User: How does a nanobody grip a site that is mostly oily side chains, bordered by exposed backbone and a few charges? The target is a Bacteroidota orotate phosphoribosyltransferase, possibly just one domain.

Target sequence: MEFSSDKVQVSKSPEELFALFDNLENMKLFMPASVERFEADENTFVFGLKGMPDVRLLVDEKTVPSMMKFKAASSKLDFTLACMIEAKEGGSQVYYDFAGKFNPMIKMMVERPLKKFIEELAEATGKL

Starting nanobody: EVQLVESGGGLVQAGGSLRLSCVASGISDGLQAVAWYRQPPGNERDWVATITFLGATYADSVKGRFTVSRDNAKNTLYLQMNSLEPEDTATYYCWDILDKIWGQGTLVTVSS

This is the structural model for those sequences.
Amino acid sequence: MEFSSDKVQVSKSPEELFALFDNLENMKLFMPASVERFEADENTFVFGLKGMPDVRLLVDEKTVPSMMKFKAASSKLDFTLACMIEAKEGGSQVYYDFAGKFNPMIKMMVERPLKKFIEELAEATGKL
Amino acid sequence: EVQLVESGGGLVQAGGSLRLSCVASGISDGLQAVAWYRQPPGNERDWVATITFLGATYADSVKGRFTVSRDNAKNTLYLQMNSLEPEDTATYYCWDILDKIWGQGTLVTVSS
């Protein structure tokens, strides 16, 4: 299962955006309104929707200033989420790449909500 | 080793409510994808509900009456059952989808 969000224009430069993502506490600024809980430390962040299990993510890979990639902290959840940053006149374009392998039961439940979630995440990022 | 323990079953009158708990012991990733099943006496296990980090889904027979939720601080999954009917009588099991393990079950009996 692989998909990408729409690209959004942001007035910040790629370097400014990467610096925001590199401080994981700032991921709170990008969380959609549906997110009720958020915590971060040096290498991880955790978020949760009301009444749902929390999700913990780790930093997997960085390519300064163009990409910040996260992976699920759980060895049983096989997915990545990458924030992709491209330089554009007037700032940057940003989009999110999701890639994951889920068993069929989980895939059927999460595919549409995941697509919606990453579009919401991109939309929130575009308001920076 | 991860183990799941259901609790909260018992005898309840039709129209009543009951809340079941599923607690994971041992090291786990916090019950991130779990299903509830039920086994009526003399029958096979039927799917009831599934919860993931992005939402929950329910069997048509329980939709609107049952709600699944998660208390992340207590590593506990809940199944809130309202407007219970005698047909809801069953042993209820939680199933951790990621670790592929079953709980031991908790009996719910709904009397008329």
């Amino acid at each position: 299962m692989e998909f990408s969000s729409d690209k959004v224009q942001v007035s910040k430069s790629p370097e400014e955006l990467f610096a925001l993502f590199d401080n994981l506490e700032n991921m709170k600024l990008f969380m959609p309104a549906s997110v009720e809980r958020f915590e971060a430390d040096e290498n991880t962040f955790v978020f949760g929707l009301k009444g749902m299990p929390d999700v913990r993510l780790l930093v997997d890979e960085k390519t300064v200033p163009s990409m910040m990639k996260f992976k699920a902290a759980s060895s049983k959840l096989d997915f990545t989420l990458a924030c992709m940053i491209e330089a554009k006149e007037g700032g940057s374009q940003v989009y999110y790449d999701f890639a994951g392998k889920f068993n069929p039961m989980i895939k059927m439940m999460v595919e549409r909500p995941l697509k919606k979630f990453i579009e919401e995440l991109a939309e929130a990022t575009g308001k920076l | 080793e991860v183990q799941l323990v259901e609790s909260g079953g018992g005898l309840v009158q039709a129209g009543g409510s009951l809340r079941l708990s599923c607690v994971a012991s041992g090291i786990s990733d916090g019950l991130q994808a779990v299903a509830w099943y039920r086994q009526p006496p003399g029958n096979e296990r039927d799917w009831v509900a599934t919860i993931t980090f992005l939402g929950a889904t329910y069997a048509d027979s329980v939709k609107g009456r049952f709600t699944v939720s998660r208390d992340n601080a207590k590593n506990t999954l809940y199944l809130q059952m309202n407007s219970l009917e005698p047909e809801d009588t069953a042993t209820y099991y939680c199933w951790d989808i990621l670790d592929k393990i079953w709980g031991q079950g908790t009996l719910v009996t709904v009397s008329s």

Model: It has to bury greasy surface while giving the polar groups partners. Every structure and binding effect here is computed, not measured. Numbering is sequential along each chain rather than by an antibody scheme, and each mutant is built on, and compared with, the running best.

User: In the binder's CDR2, T50 touches target M105 and M109, and F53 touches target V55. Should T50F/F53V go into affinity maturation?

Model: No, it is predicted to undermine binding badly, and no reliable pose emerges. Crowding at 50 or the lost ring at 53 could be responsible.

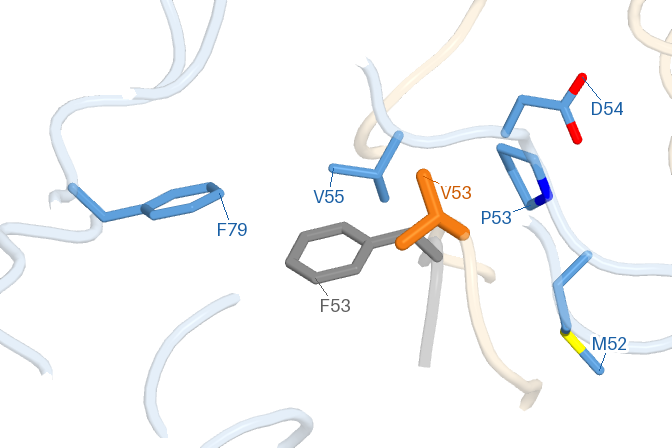
F53V laid onto the earlier pose near target P53, V55 and F79, with the old side chain gray, the new orange and the target blue. Here and below, any dashes link polar atoms that lie close in one sampled model; a bond that most other predictions lack is treated as absent in the text.

User: Binder T52 rests against target M109 and V110. Does T52R, together with F53Q, reduce affinity?

Model: Yes, predicted affinity falls sharply, with no dependable pose. Both replacements bring polar groups to an oily surface, though their effects can't be separated.

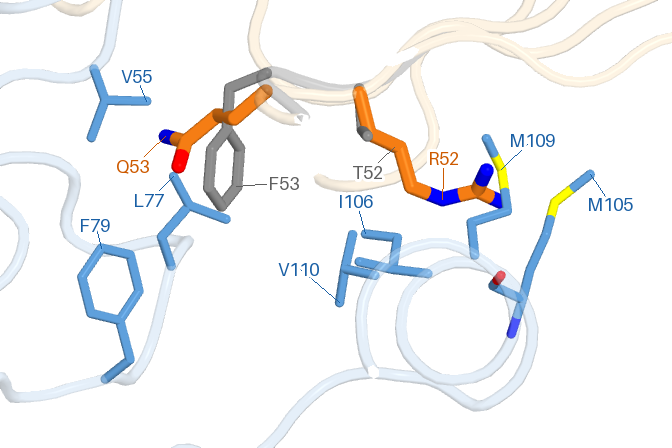
T52R/F53Q laid onto the earlier pose near target V55, M109 and V110.

User: L54, also in CDR2, lies on target helix residues V110, P113 and L114. How would you rate L54I?

Model: Beneficial to binding, by the prediction, and it becomes the running best. I54 keeps those partners and adds target F117. Binder F53 gains target F79 and L114, while binder A33 loses target I106. Branching nearer the backbone probably seats the loop better.

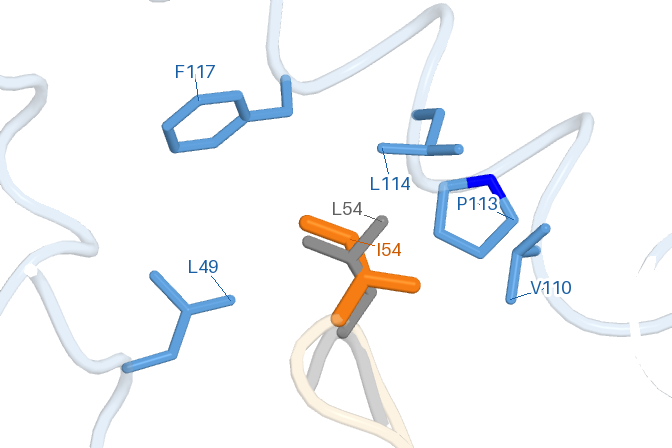
L54I beside target V110, P113, L114 and F117.

User: In CDR3, L98 leans on target K76 and L77. Is L98F likely to harm binding?

Model: No, it is predicted to be neutral, so it isn't kept. The ring meets the same residues, apparently adding little, and binder Q32 loses a hydrogen bond to the backbone of target D54.

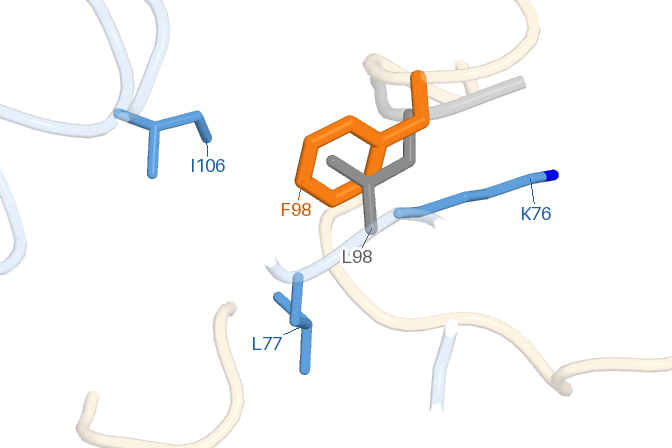
L98F beside target K76 and L77.

User: CDR2's T57 touches target M109. Would T57S strengthen binding?

Model: No, modelled binding stays about the same, and T57 remains. Serine still reaches M109, so the methyl group seems dispensable.

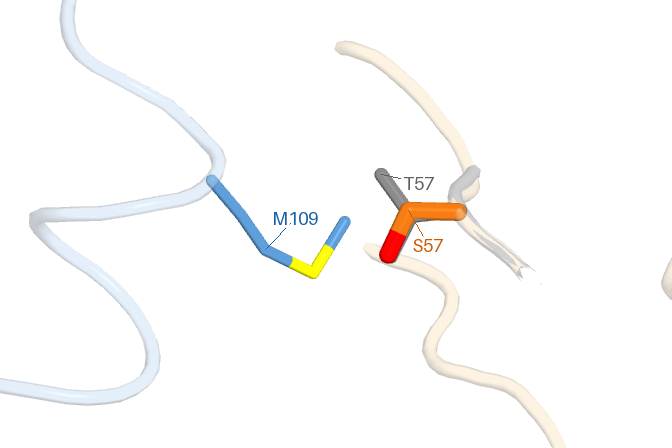
T57S beside target M109.

User: D29 in CDR1 hydrogen-bonds to target S74. Should D29H go into maturation?

Model: It's optional, as predicted binding hardly moves, and D29 stays. Histidine gives up the hydrogen bond and lies against target K76, perhaps an even trade.

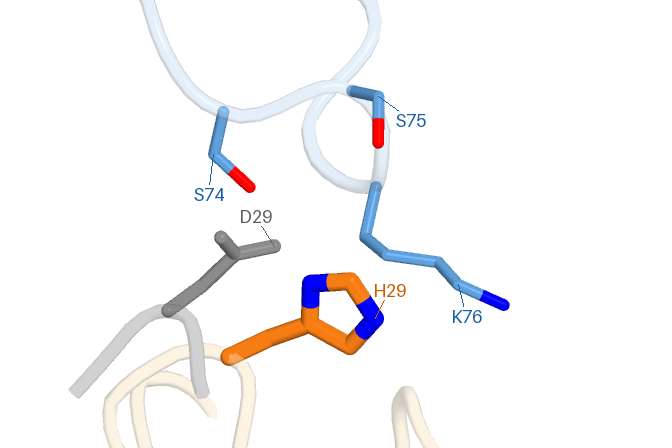
D29H beside target S74, S75 and K76.

User: Binder I54 sits among target V110, P113, L114 and F117. Does I54T reduce affinity?

Model: Yes, steeply in the prediction, which finds no convincing pose. Threonine is branched too, but smaller, and its hydroxyl probably finds no partner in this greasy patch.

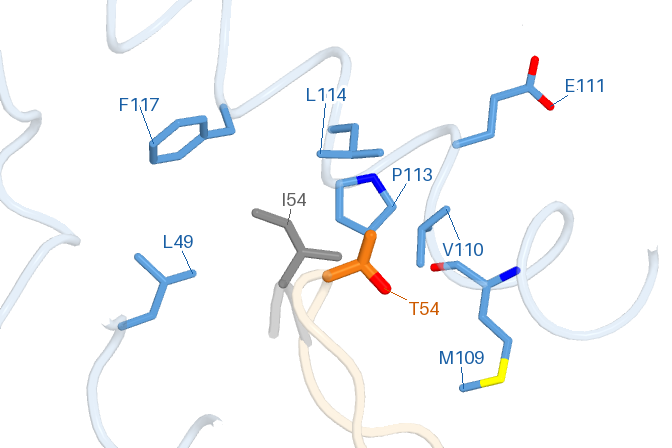
I54T laid onto the earlier pose near target V110, P113, L114 and F117.

User: Binder F53 now contacts target V55, F79 and L114. How does F53W rate?

Model: Most likely neutral for predicted binding, so F53 stays. Tryptophan keeps target V55 and F79, trading L114 for L77 and F102. There seems to be room for a larger ring but no reward.

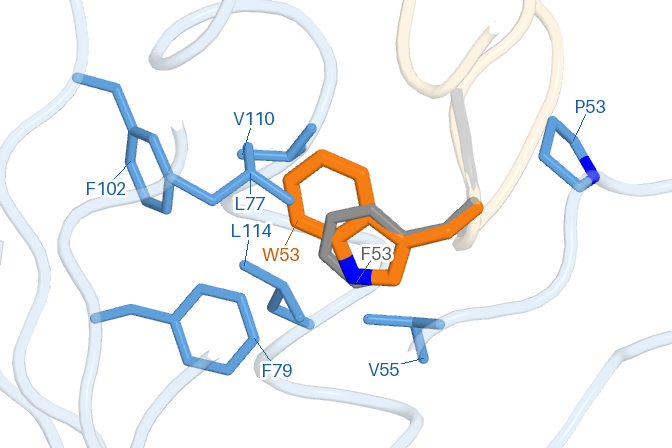
F53W among target V55, L77, F79 and F102.

User: G55 in CDR2 only grazes target M52. Is G55I likely to be harmful?

Model: No, it is expected to improve binding, and it joins L54I in the running best. I55 covers target M109 and P113, though binder R70 loses touch with target M52. The gain plausibly comes from burying helix surface that glycine couldn't reach.

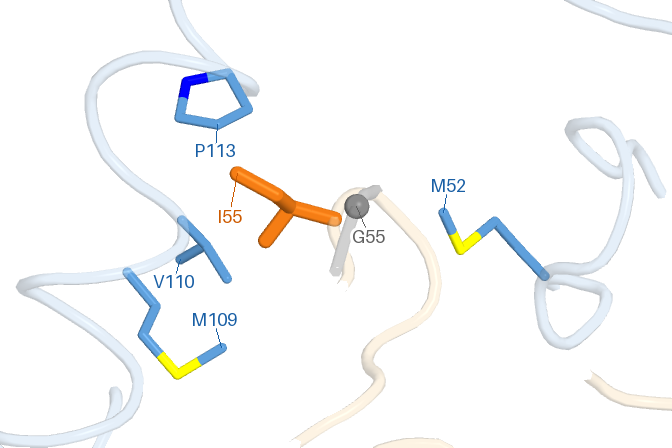
G55I beside target M52, M109 and P113.

User: With I55 present, binder I54 still meets target V110, P113, L114 and F117. Would going back with I54L strengthen binding?

Model: No, computed binding weakens, so I54 stays. Leucine loses target V110 and F117. Binder A33 and T52 pick up target I106 and M109, respectively, but that apparently doesn't compensate.

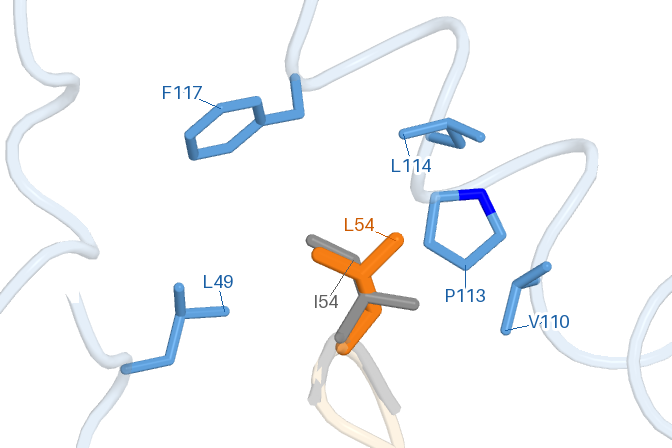
I54L beside target V110, P113, L114 and F117.

User: Should F53L go into maturation, given the binder ring's contacts with target V55, F79 and L114?

Model: No, it is predicted to damage binding severely, leaving no trustworthy pose. Since tryptophan is tolerated, the position seems to need a broad aromatic face, not just oiliness.

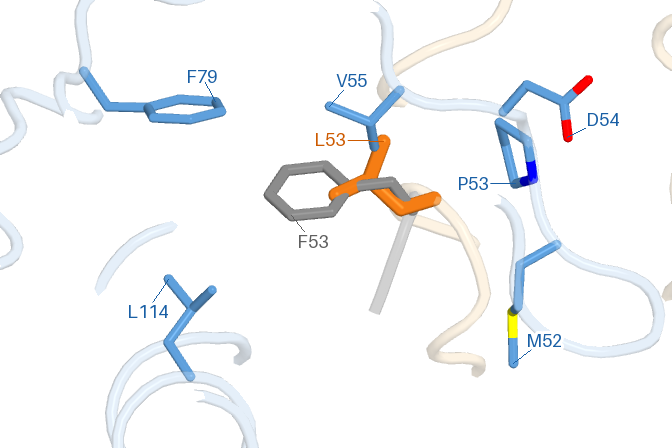
F53L laid onto the earlier pose near target V55, F79 and L114.

User: CDR2's I51 lies against target loop residues M52 and P53. Does I51W reduce affinity?

Model: Yes, the predicted loss is large, and the pose becomes uncertain. The indole may be too bulky where the binder's framework hydrogen-bonds to this loop.

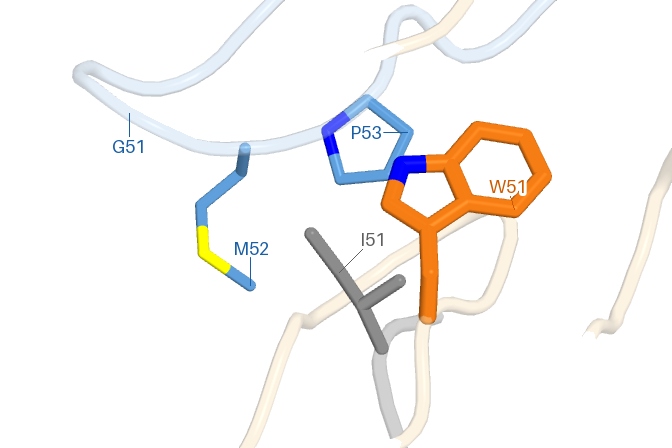
I51W beside target G51, M52 and P53.

User: I97 in CDR3 touches target I106. How would you rate I97V?

Model: Neutral for binding, the prediction suggests, and it isn't adopted. Valine touches both target M105 and I106, so a shorter branched side chain seems sufficient.

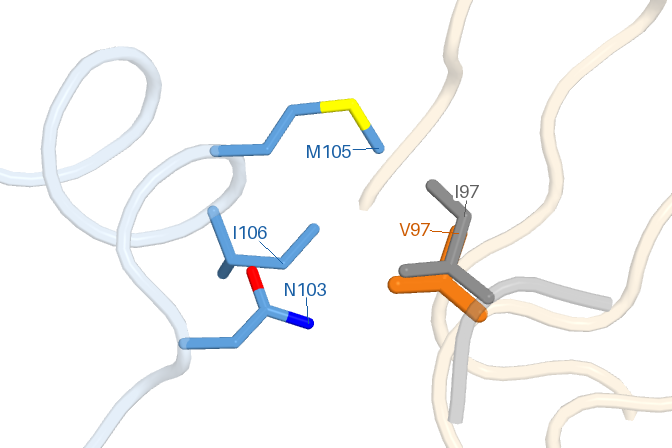
I97V beside target M105 and I106.

User: CDR1's Q32 touches target L77 and hydrogen-bonds to the backbone of target D54, while CDR2's A56 just brushes target M52. Is Q32N/A56T likely to be harmful?

Model: Yes, predicted binding declines, and the pair is dropped. N32 keeps L77 but loses the hydrogen bond, T56 still only brushes M52, and binder R70 regains M52. Asparagine's shorter reach may matter, but neither replacement is tested alone.

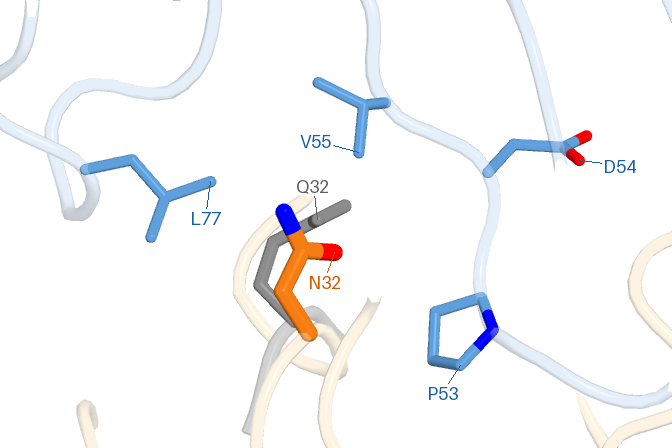
Q32N beside target D54 and L77.

User: Binder I51 touches target M52 and P53, and binder I55 covers target M109 and P113. Would I51W/I55Y strengthen binding?

Model: No, modelled binding is far weaker, with no settled pose. I51W does that by itself, so this says little about tyrosine at 55.

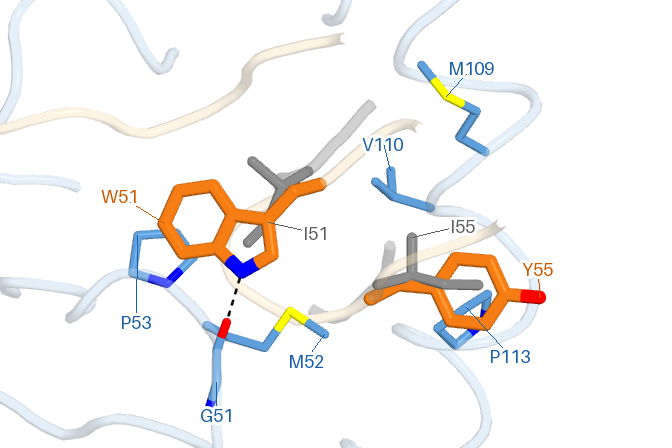
I51W/I55Y near target M52, P53, M109 and P113.

User: G30 in CDR1 has no lasting target contact, and binder L98 leans on target K76 and L77. Should G30T/L98F go into maturation?

Model: Yes, it is predicted to boost binding and becomes the running best. T30 has no lasting contact either, F98 keeps the same partners, and binder I97 gains target M105. These contacts don't really explain the improvement. L98F alone is neutral on an earlier background and G30T is never tested alone, so neither can take the credit.

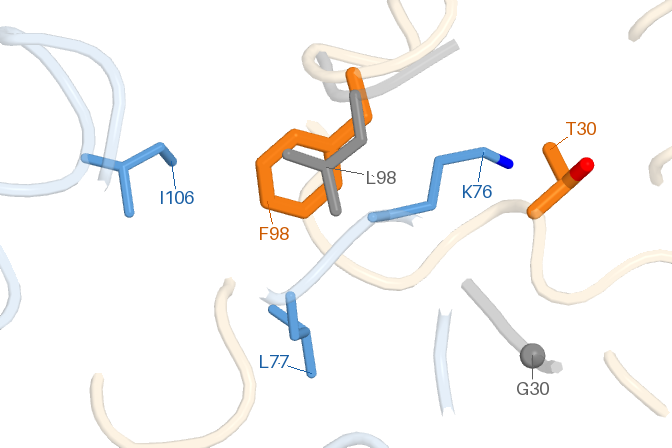
G30T/L98F, with target K76, L77 and I106 drawn.

User: Binder I97 now touches both target M105 and I106. Does I97V reduce affinity here?

Model: No, predicted affinity is about unchanged, and I97 stays. Valine holds both contacts, again suggesting that the extra carbon matters little.

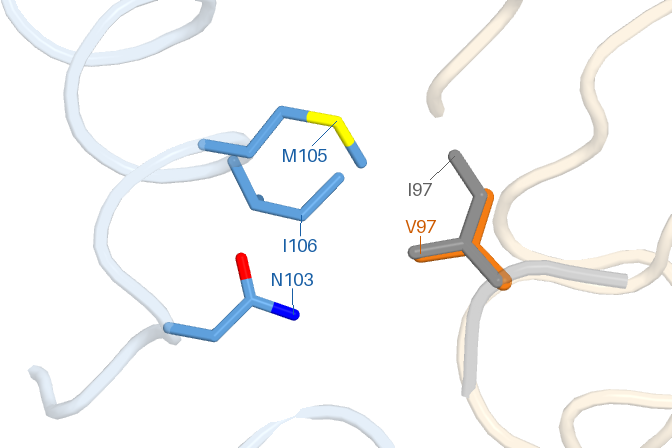
I97V beside target M105 and I106.

User: D99 in CDR3 forms a salt bridge with target K76. How does D99R rate?

Model: Very harmful to predicted binding, with no credible pose. Arginine would remove the salt bridge and put positive charge beside the lysine, the likely cause.

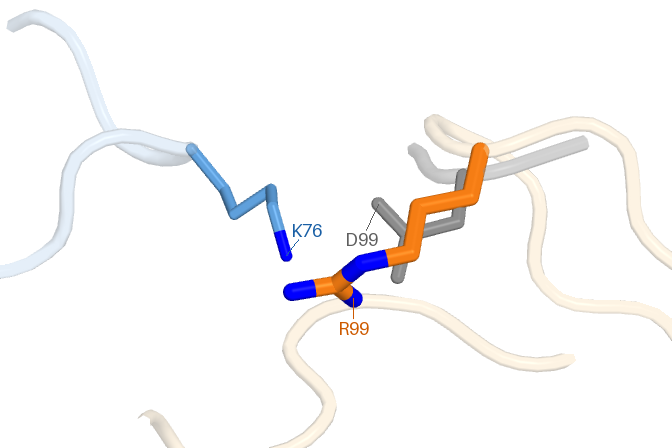
D99R laid onto the earlier pose near target K76.

User: Binder I54 contacts target V110, P113, L114 and F117, and binder I55 contacts target M109 and P113. Is I54L/I55A likely to be harmful?

Model: Yes, binding is expected to weaken, so both isoleucines stay. L54 gains target L49 but loses V110 and F117, A55 keeps only M109, and binder F53 trades target L114 for F102. Thinner coverage of the helix is a plausible cause, though I54L is already unfavorable alone, leaving alanine's share unclear.

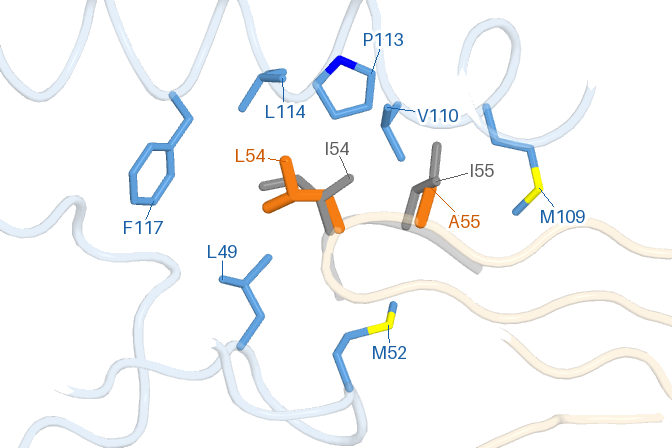
I54L/I55A near target L49, M109, P113 and F117.

User: Which design is best overall?

Model: The one carrying G30T/L54I/G55I/L98F. It is predicted to bind far better than the start, with moderate confidence in the modelled interface.

Final nanobody: EVQLVESGGGLVQAGGSLRLSCVASGISDTLQAVAWYRQPPGNERDWVATITFIIATYADSVKGRFTVSRDNAKNTLYLQMNSLEPEDTATYYCWDIFDKIWGQGTLVTVSS

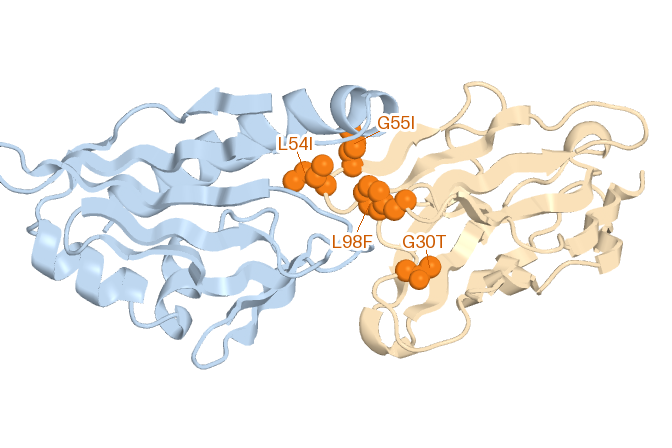
The whole final complex, with the target pale blue, the binder pale orange and the side chains that differ from the start as orange spheres.

User: So what does this target want from a binder?

Model: The predictions favor a hydrophobic CDR2: an aromatic ring at 53 against target V55 and its neighbors, isoleucine at 54 against target V110, P113, L114 and F117, and isoleucine at 55 over target M109 and P113. Binder I51 fits against target M52 and P53, while framework R70 and N72 hydrogen-bond to that loop's backbone, though these two are never varied.

In CDR3, they favor aspartate at 99 facing target K76, and accept isoleucine or valine at 97 against target M105 and I106. T30 and F98 are supported only as a pair, and binder positions 29 and 57 show some latitude. The predictions argue against losing the ring at 53, leucine or a small polar side chain at 54, tryptophan's bulk at 51, and positive charge at 99.